The surface we are looking at belongs to a nucleoside deaminase from Bradyrhizobium. Our binder, a nanobody, covers a patch made of one face of a helix, the loop that follows it, and a neighbouring strand. Charged side chains, mostly basic, share that patch with a few hydrophobic ones.

Here is the target: MSRSEADVQDLRMMERCLELARQGVKQGELPFGVVIASRGQVIAEATNRVSSECDVTRHAELAALSEAQKILRRKRLPHCTLYSIVEPCPMCSFPAREARIGRVVFAISSPVMGGFSKWDESWSQLFGQRPRKLSGFLPGYAEGGATWFAIWVLIDR

And here is the starting nanobody: QVQLQESGGGLVQAGGSLRLSCAASGIIIRLNTMAWYRQTPGKQRERIAIIYTYGGTNYVDSVKGRFTISRDDAKNTMYLQMNSLIPEDTAVYYCNLIKIEDEERTDFWGRGTQVTVSS

The two are predicted to dock like this:
């Protein structure tokens, strides 16, 4: 697969994450959507359920990860890529490590609360690849701005 | 080869019940995740219930408490019990089977069965 084909696949999956974020907002959730894919196919996807379930642990990443394991019938997912608009927090990045997710892709860094920004040294040694930040996916977004506001702008596009 | 055939759809009054069946051939349902989807004209197909190989289930909020997914491994058949039906449940209902082979997902679909709920 050429680099351009890999870039097209990552962009397509990130567009799906945006669609999920829009759905979550319509249901009263923060605008987070996550896709877990393998071999160019979506295995599982989820939105935040924090508000609807009154449970701070119901992040989209955890829900998608749990479903992917059940669908694939494996605890370890070395051929899966986790896609998220915003860098997963430590609560979500740790189970992704436990499940041996082979690749993580996000568009917006979370330098204060990011699970890869704060815990970077163990991921590349354990999984063989560093997370990919998909630069340029969000034209007009300035790094370091309020992440919440930036996500609301994405939903309106 | 792999075939999924839905049955049990039809016309029912609001408040009524229906039981949908999905008979599978060419594949063993016990070894595969299965789901029910529904679709109304002009909208995307929506997954409403799923049953995993270990027996766990999950539902969308709009059907929780009213619909129950189950399977009979001996008959190689999955079911959807639909109670307290409302007109918004009117849709074509599709059986889905998810086959995993070398971590590659293949989906199989039935042809669908119409459920119509009259007020």
């Amino acid at each position: 697969m050429s680099r351009s084909e890999a870039d097209v696949q990552d962009l397509r999956m990130m567009e799906r994450c945006l669609e999920l974020a829009r759905q979550g907002v319509k249901q009263g959730e923060l605008p987070f959507g996550v896709v877990i894919a393998s071999r160019g196919q979506v295995i599982a996807e989820a939105t935040n359920r924090v508000s609807s379930e009154c449970d701070v642990t119901r992040h989209a990443e955890l829900a998608a990860l749990s479903e992917a394991q059940k669908i694939l019938r494996r605890k370890r997912l070395p051929h899966c890529t986790l896609y998220s608009i915003v860098e997963p927090c430590p609560m979500c990045s740790f189970p992704a490590r436990e499940a041996r997710i082979g690749r993580v892709v996000f568009a917006i860094s979370s330098p204060v609360m990011g699970g890869f920004s704060k815990w970077d040294e163990s991921w590349s040694q354990l999984f063989g690849q560093r997370p990919r930040k998909l630069s340029g996916f969000l034209p007009g977004y300035a790094e370091g701005g309020a992440t919440w506001f930036a996500i609301w702008v994405l939903i309106d596009r | 080869q792999v075939q999924l055939q839905e049955s049990g759809g039809g016309l029912v009054q609001a408040g009524g019940s229906l039981r949908l069946s999905c008979a599978a051939s060419g594949i063993i349902i016990r070894l595969n995740t299965m789901a029910w989807y529904r679709q109304t004209p002009g909208k995307q197909r929506e997954r409403i219930a799923i049953i995993y190989t270990y027996g766990g289930t999950n539902y969308v909020d709009s059907v929780k408490g009213r619909f129950t997914i189950s399977r009979d491994d001996a008959k190689n058949t999955m079911y959807l019990q639909m109670n307290s039906l409302i007109p918004e449940d009117t849709a074509v209902y599709y059986c889905n089977l998810i086959k995993i082979e070398d971590e590659e997902r293949t989906d199989f679909w039935g042809r669908g069965t119409q459920v119509t709920v009259s007020s």

Residues are numbered sequentially along each chain, without an antibody numbering scheme. Nothing here is measured: the structures are computed, and each outcome is inferred from the predicted interface.

At the outset, the nanobody's framework residues R47 and D61 form salt bridges with the target's E67 and R49. From CDR2, Y52 hydrogen-bonds to target E67 and joins Y54 against target K70. CDR3 reaches from target I71 and L72 to the strand carrying Q41 and I43. Each trial mutates the best design so far, which I will call the parent.

## Trial 1: T33->Q and D102->Y

With T33->Q in CDR1 and D102->Y in CDR3, the nanobody's predicted grip on the target loosens sharply. In the parent, T33 has no steady partner, while D102 hydrogen-bonds through its backbone to target R39. The variant cannot be placed with confidence. Both new side chains are larger, so crowding is possible, but we cannot say which is responsible.

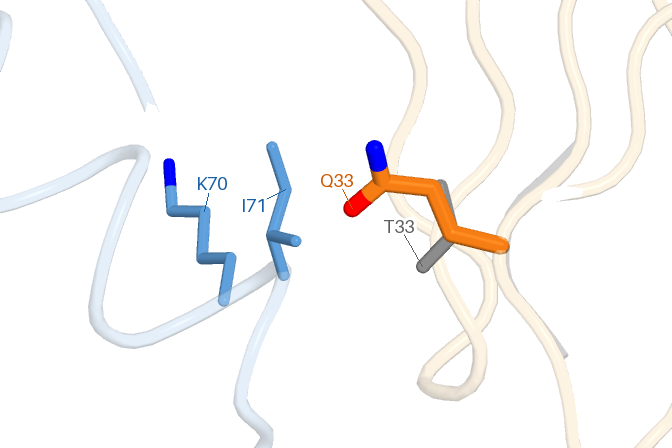
T33->Q is laid onto the parent's pose near target K70 and I71, with the old side chain gray, the new one orange and target residues blue. Here and below, any dashes link polar atoms that lie close in one sampled model; the discussion ignores those that don't recur across predictions.

## Trial 2: E104->M

Next comes E104->M, in CDR3, and the predicted verdict is a gain. The glutamate lies against target R39 without forming a salt bridge. Methionine keeps that contact and also reaches target Q41, so an uncharged side chain may be better suited to lying along the arginine's hydrocarbon stem. Elsewhere, binder I98 settles against target I71, and binder D61 comes near the like-charged target E53. We carry M104 forward.

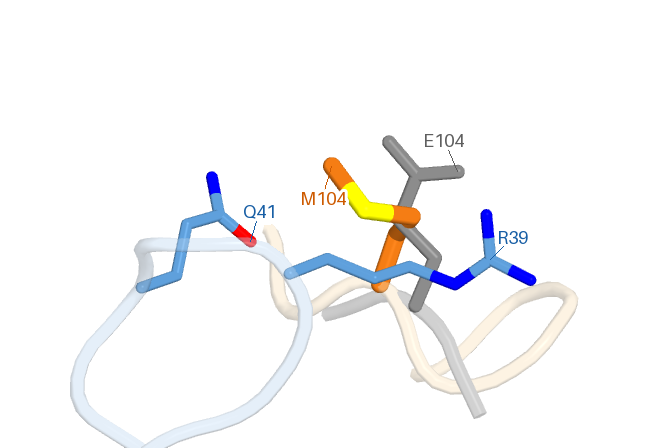
E104->M is shown with target R39 and Q41.

## Trial 3: I100->D

The I100->D variant is expected to bind far more weakly than the parent. This CDR3 isoleucine rests on target I71 and L72, and with aspartate there, no reliable pose emerges. The likely reason is that a carboxylate must give up water to sit against two hydrophobic side chains, which offer it nothing in return.

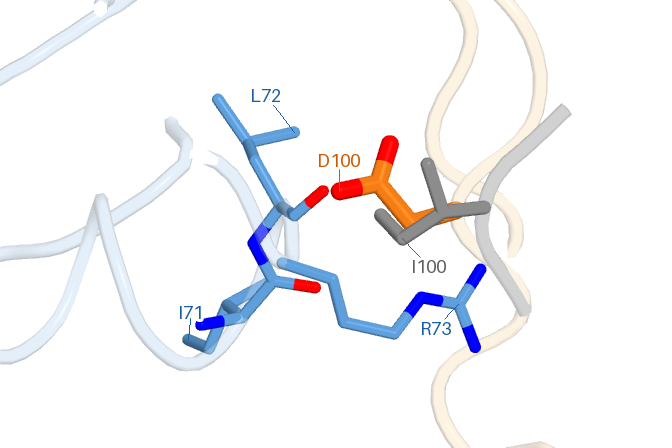
I100->D is laid onto the parent's pose beside target I71, L72 and R73.

## Trial 4: I98->E and R105->T

When we combine I98->E and R105->T, both in CDR3, the modelled grip becomes much looser. In the parent, I98 touches target I71. R105 makes a backbone hydrogen bond to target Q41, lies against I43 and hydrogen-bonds to the I43 backbone. The variant has no dependable pose. Either the new charge beside I71 or the shorter reach at 105 could account for that.

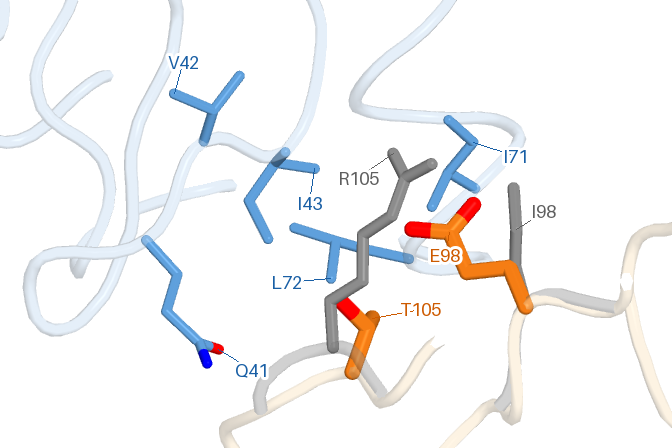
R105->T and I98->E are laid onto the parent's pose, with target Q41, V42, I43, I71 and L72.

## Trial 5: E103->N

For E103->N, again in CDR3, the computed verdict is neutral. The glutamate lies against target R74, forms a salt bridge with it and hydrogen-bonds to H79. Asparagine instead hydrogen-bonds to R74 and, through its backbone, to target S38. One set of polar contacts seems to substitute for another, which suggests the salt bridge is dispensable. We keep the parent.

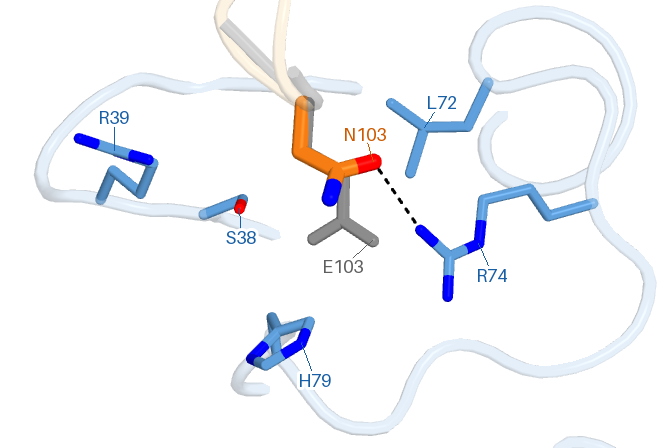
E103->N is shown among target S38, R39, L72, R74 and H79.

## Trial 6: I98->D and E103->N

Pair I98->D with E103->N, and the predicted binding is far weaker than the parent's. No trustworthy pose remains in which to look for the old contacts, I98 with target I71 and E103 with target R74 and H79. But we have just seen that E103->N alone changes little, so suspicion falls on I98->D. As at position 100, an acid seems a poor neighbour for I71.

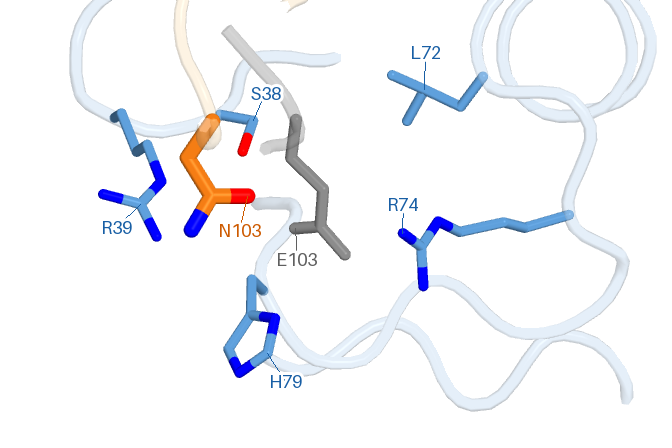
E103->N is laid onto the parent's pose near target S38, R39, L72, R74 and H79.

## Trial 7: R105->G

With R105->G alone, the predicted grip slackens drastically, and the binder's placement becomes uncertain. Glycine could in principle keep the backbone hydrogen bond to target Q41, but it has no side chain to lay along I43, and it makes the loop more flexible. I infer that the arginine helps fasten CDR3 to the target's strand.

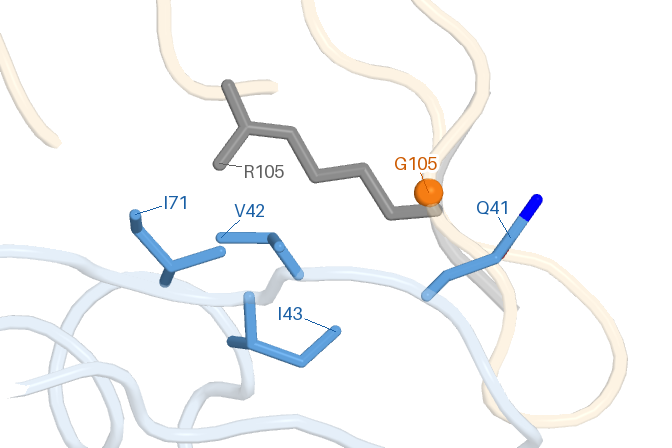
R105->G is laid onto the parent's pose beside target Q41, V42, I43 and I71.

## Trial 8: E103->W

Now E103->W, where the predicted verdict is a gain. The glutamate's salt bridge to target R74 and hydrogen bond to H79 disappear. In exchange, tryptophan makes a backbone hydrogen bond to target S38 and nestles among R39, L72, R74, L77, P78, H79 and C80. The broad ring probably fills a recess that glutamate and asparagine leave partly empty. Binder D102 loses its backbone bond to target R39, and binder D61 is no longer close to target E53. This becomes the parent.

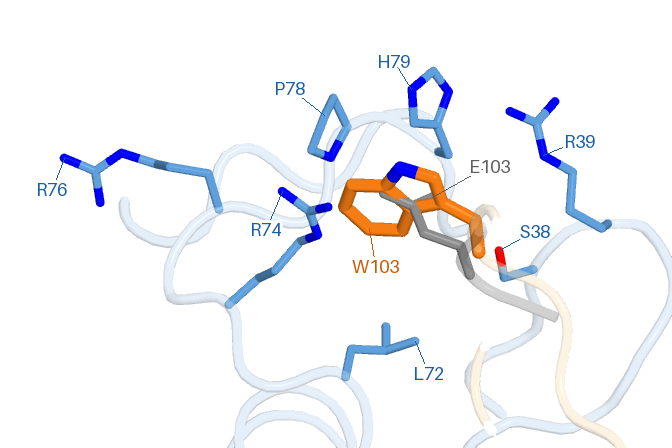
E103->W is shown among target S38, R39, L72, R74, R76, P78 and H79.

## Trial 9: I50->V

The I50->V variant, in CDR2, is expected to bind about as well as the parent. Isoleucine only grazes target E67, and the smaller valine has no consistent partner, so there seems little to lose. A hydrogen bond appears between binder Q44 and target Q23, without evident benefit. We stay with I50.

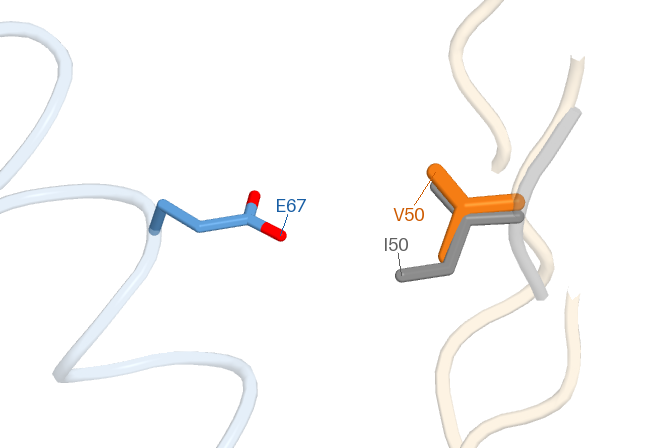
I50->V is shown with target E67.

## Trial 10: W103->D

With W103->D, the modelled grip loosens. Aspartate keeps the backbone bond to target S38 and forms a salt bridge with R74, but the ring's extensive packing is gone. Binder D102 regains its backbone bond to target R39, while binder R105 loses its own to Q41. Apparently an ion pair does not make up for leaving the recess unfilled.

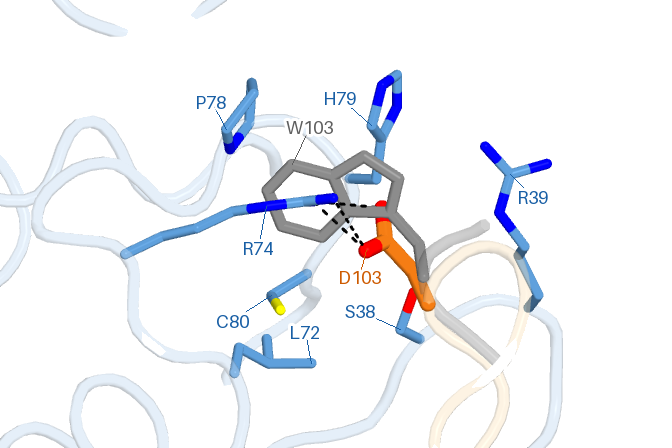
W103->D is shown among target S38, R39, L72, R74, P78, H79 and C80.

## Trial 11: T53->V and Y54->E

Two CDR2 mutations come together, T53->V and Y54->E, and the computed verdict is a gain. Valine lies against target R73, as threonine does in the parent. Glutamate only brushes target K70, where tyrosine packs against it, and binder K64 comes near the like-charged target R49. These contacts do not explain the gain. An acid may suit the basic surroundings, or valine the arginine's stem, but neither is tested alone. Both go forward.

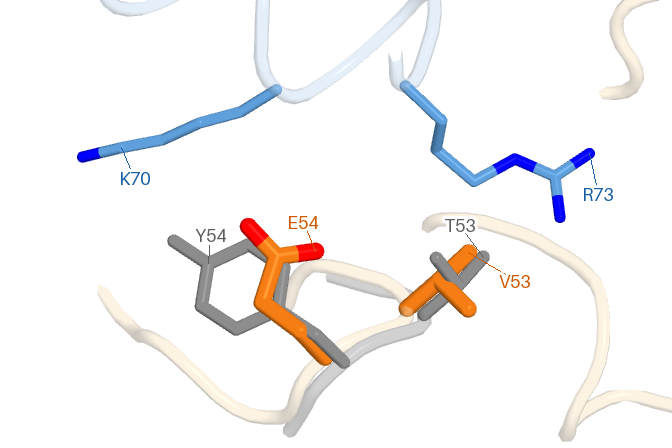
T53->V and Y54->E are shown with target K70 and R73.

## Trial 12: M104->S and R105->W

With M104->S and R105->W together, the expected binding is far weaker than the parent's. The variant finds no convincing pose. Serine offers less surface than methionine to target R39, and tryptophan may be unable to reproduce arginine's hold on Q41 and I43. The result fits a need for R105, though the serine could contribute.

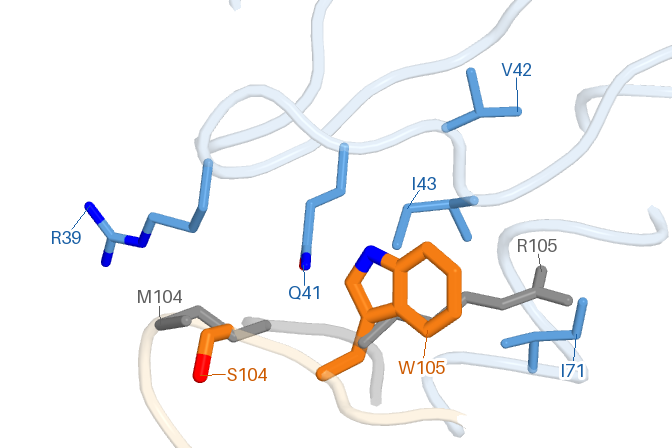
R105->W and M104->S are laid onto the parent's pose, with target R39, Q41, V42, I43 and I71.

## Trial 13: T33->G and R105->Y

Under T33->G and R105->Y, the predicted grip loosens greatly. This time the binder shifts position. Tyrosine keeps the backbone bond to target Q41 and lies against Q41, I43 and L72, but loses the hydrogen bond to the I43 backbone. Position 33 trades glancing contact with target K70 and I71 for a similar touch on R73.

Binder Y52 lets go of target E67 and K70, and V53 leaves R73. Binder Y37 now hydrogen-bonds to target R73 and I50 meets K70, while binder R47 sits close to the like-charged R73. Either mutation could drive this rearrangement.

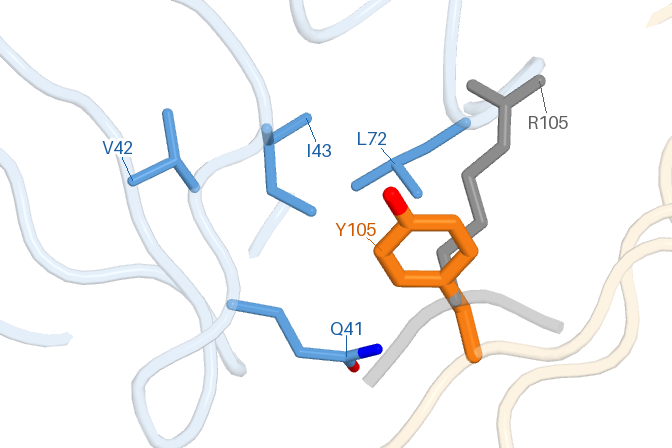
R105->Y is shown with target Q41, V42, I43 and L72, with the parent laid onto the new pose.

## Trial 14: M104->I

For M104->I, the predicted verdict is neutral. Methionine in the current parent rests only on target R39, and isoleucine does the same. This suggests that hydrophobic surface matters here more than exact shape. We keep methionine.

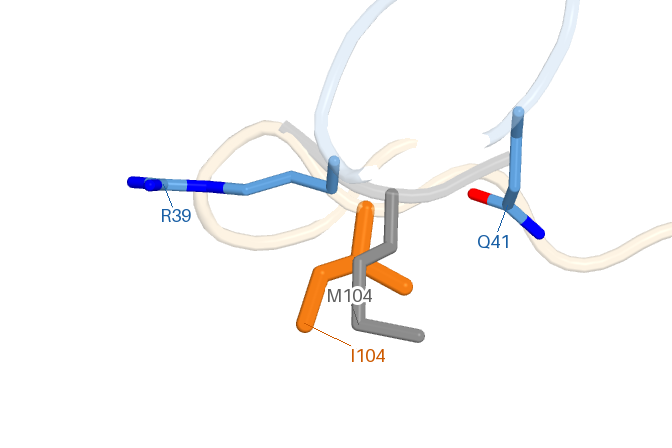
M104->I is shown with target R39 and Q41.

## Trial 15: W103->E

The W103->E variant is predicted to bind more weakly than the parent. The restored glutamate hydrogen-bonds to target S38 and H79, touches L72 and H79, and forms a salt bridge with R74. Yet it gives up the ring's contacts with R39, L77, P78 and C80. Once again, filling the recess seems to count for more than pairing charges, and tryptophan stays.

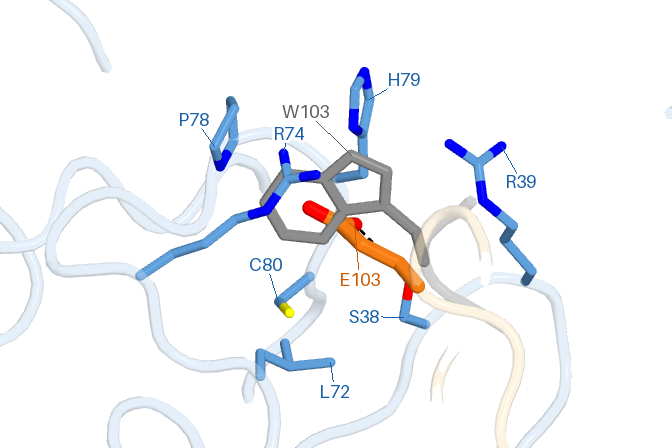
W103->E is shown among target S38, R39, L72, R74, P78, H79 and C80.

## What this target wants

The best design is the one from trial 11, carrying T53->V, Y54->E, E103->W and E104->M. It is predicted to bind far better than the starting nanobody, although its modelled interface is only moderately certain.

Here is its sequence: QVQLQESGGGLVQAGGSLRLSCAASGIIIRLNTMAWYRQTPGKQRERIAIIYVEGGTNYVDSVKGRFTISRDDAKNTMYLQMNSLIPEDTAVYYCNLIKIEDWMRTDFWGRGTQVTVSS

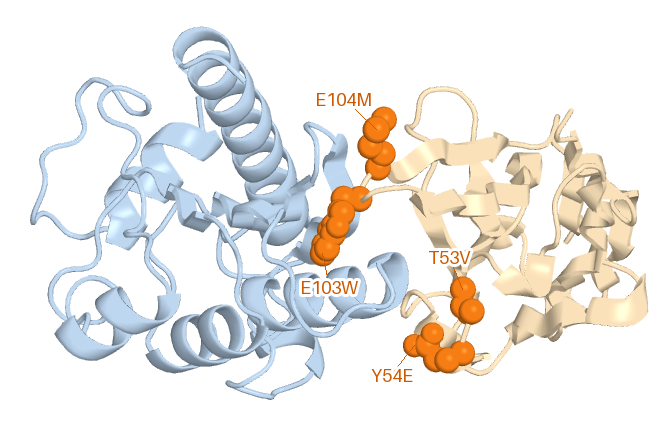
The final complex shows the target in pale blue and the binder in pale orange, with side chains that differ from the start as orange spheres.

The predictions favor an interface carried by CDR3. They favor isoleucines at binder positions 98 and 100, by the target's I71 and L72, and tryptophan at 103, in the recess lined by L72, R74, P78 and H79. Position 104 does well with methionine or isoleucine against target R39. At 105 they favor arginine along target Q41 and I43: every variant that replaces it fares far worse, though only glycine is tested alone.

In CDR2, V53 and E54 are favored as a pair near target R73 and K70. Binder Y52 and R47 at target E67, and binder D61 at target R49, persist in the final model, but their importance is untested.

What the predictions discourage is placing an acid against I71 and L72, giving up R105, or trading the ring at 103 for a salt bridge. Basic as this surface is, it appears to reward well-fitted hydrophobic side chains in CDR3 more than opposite charges.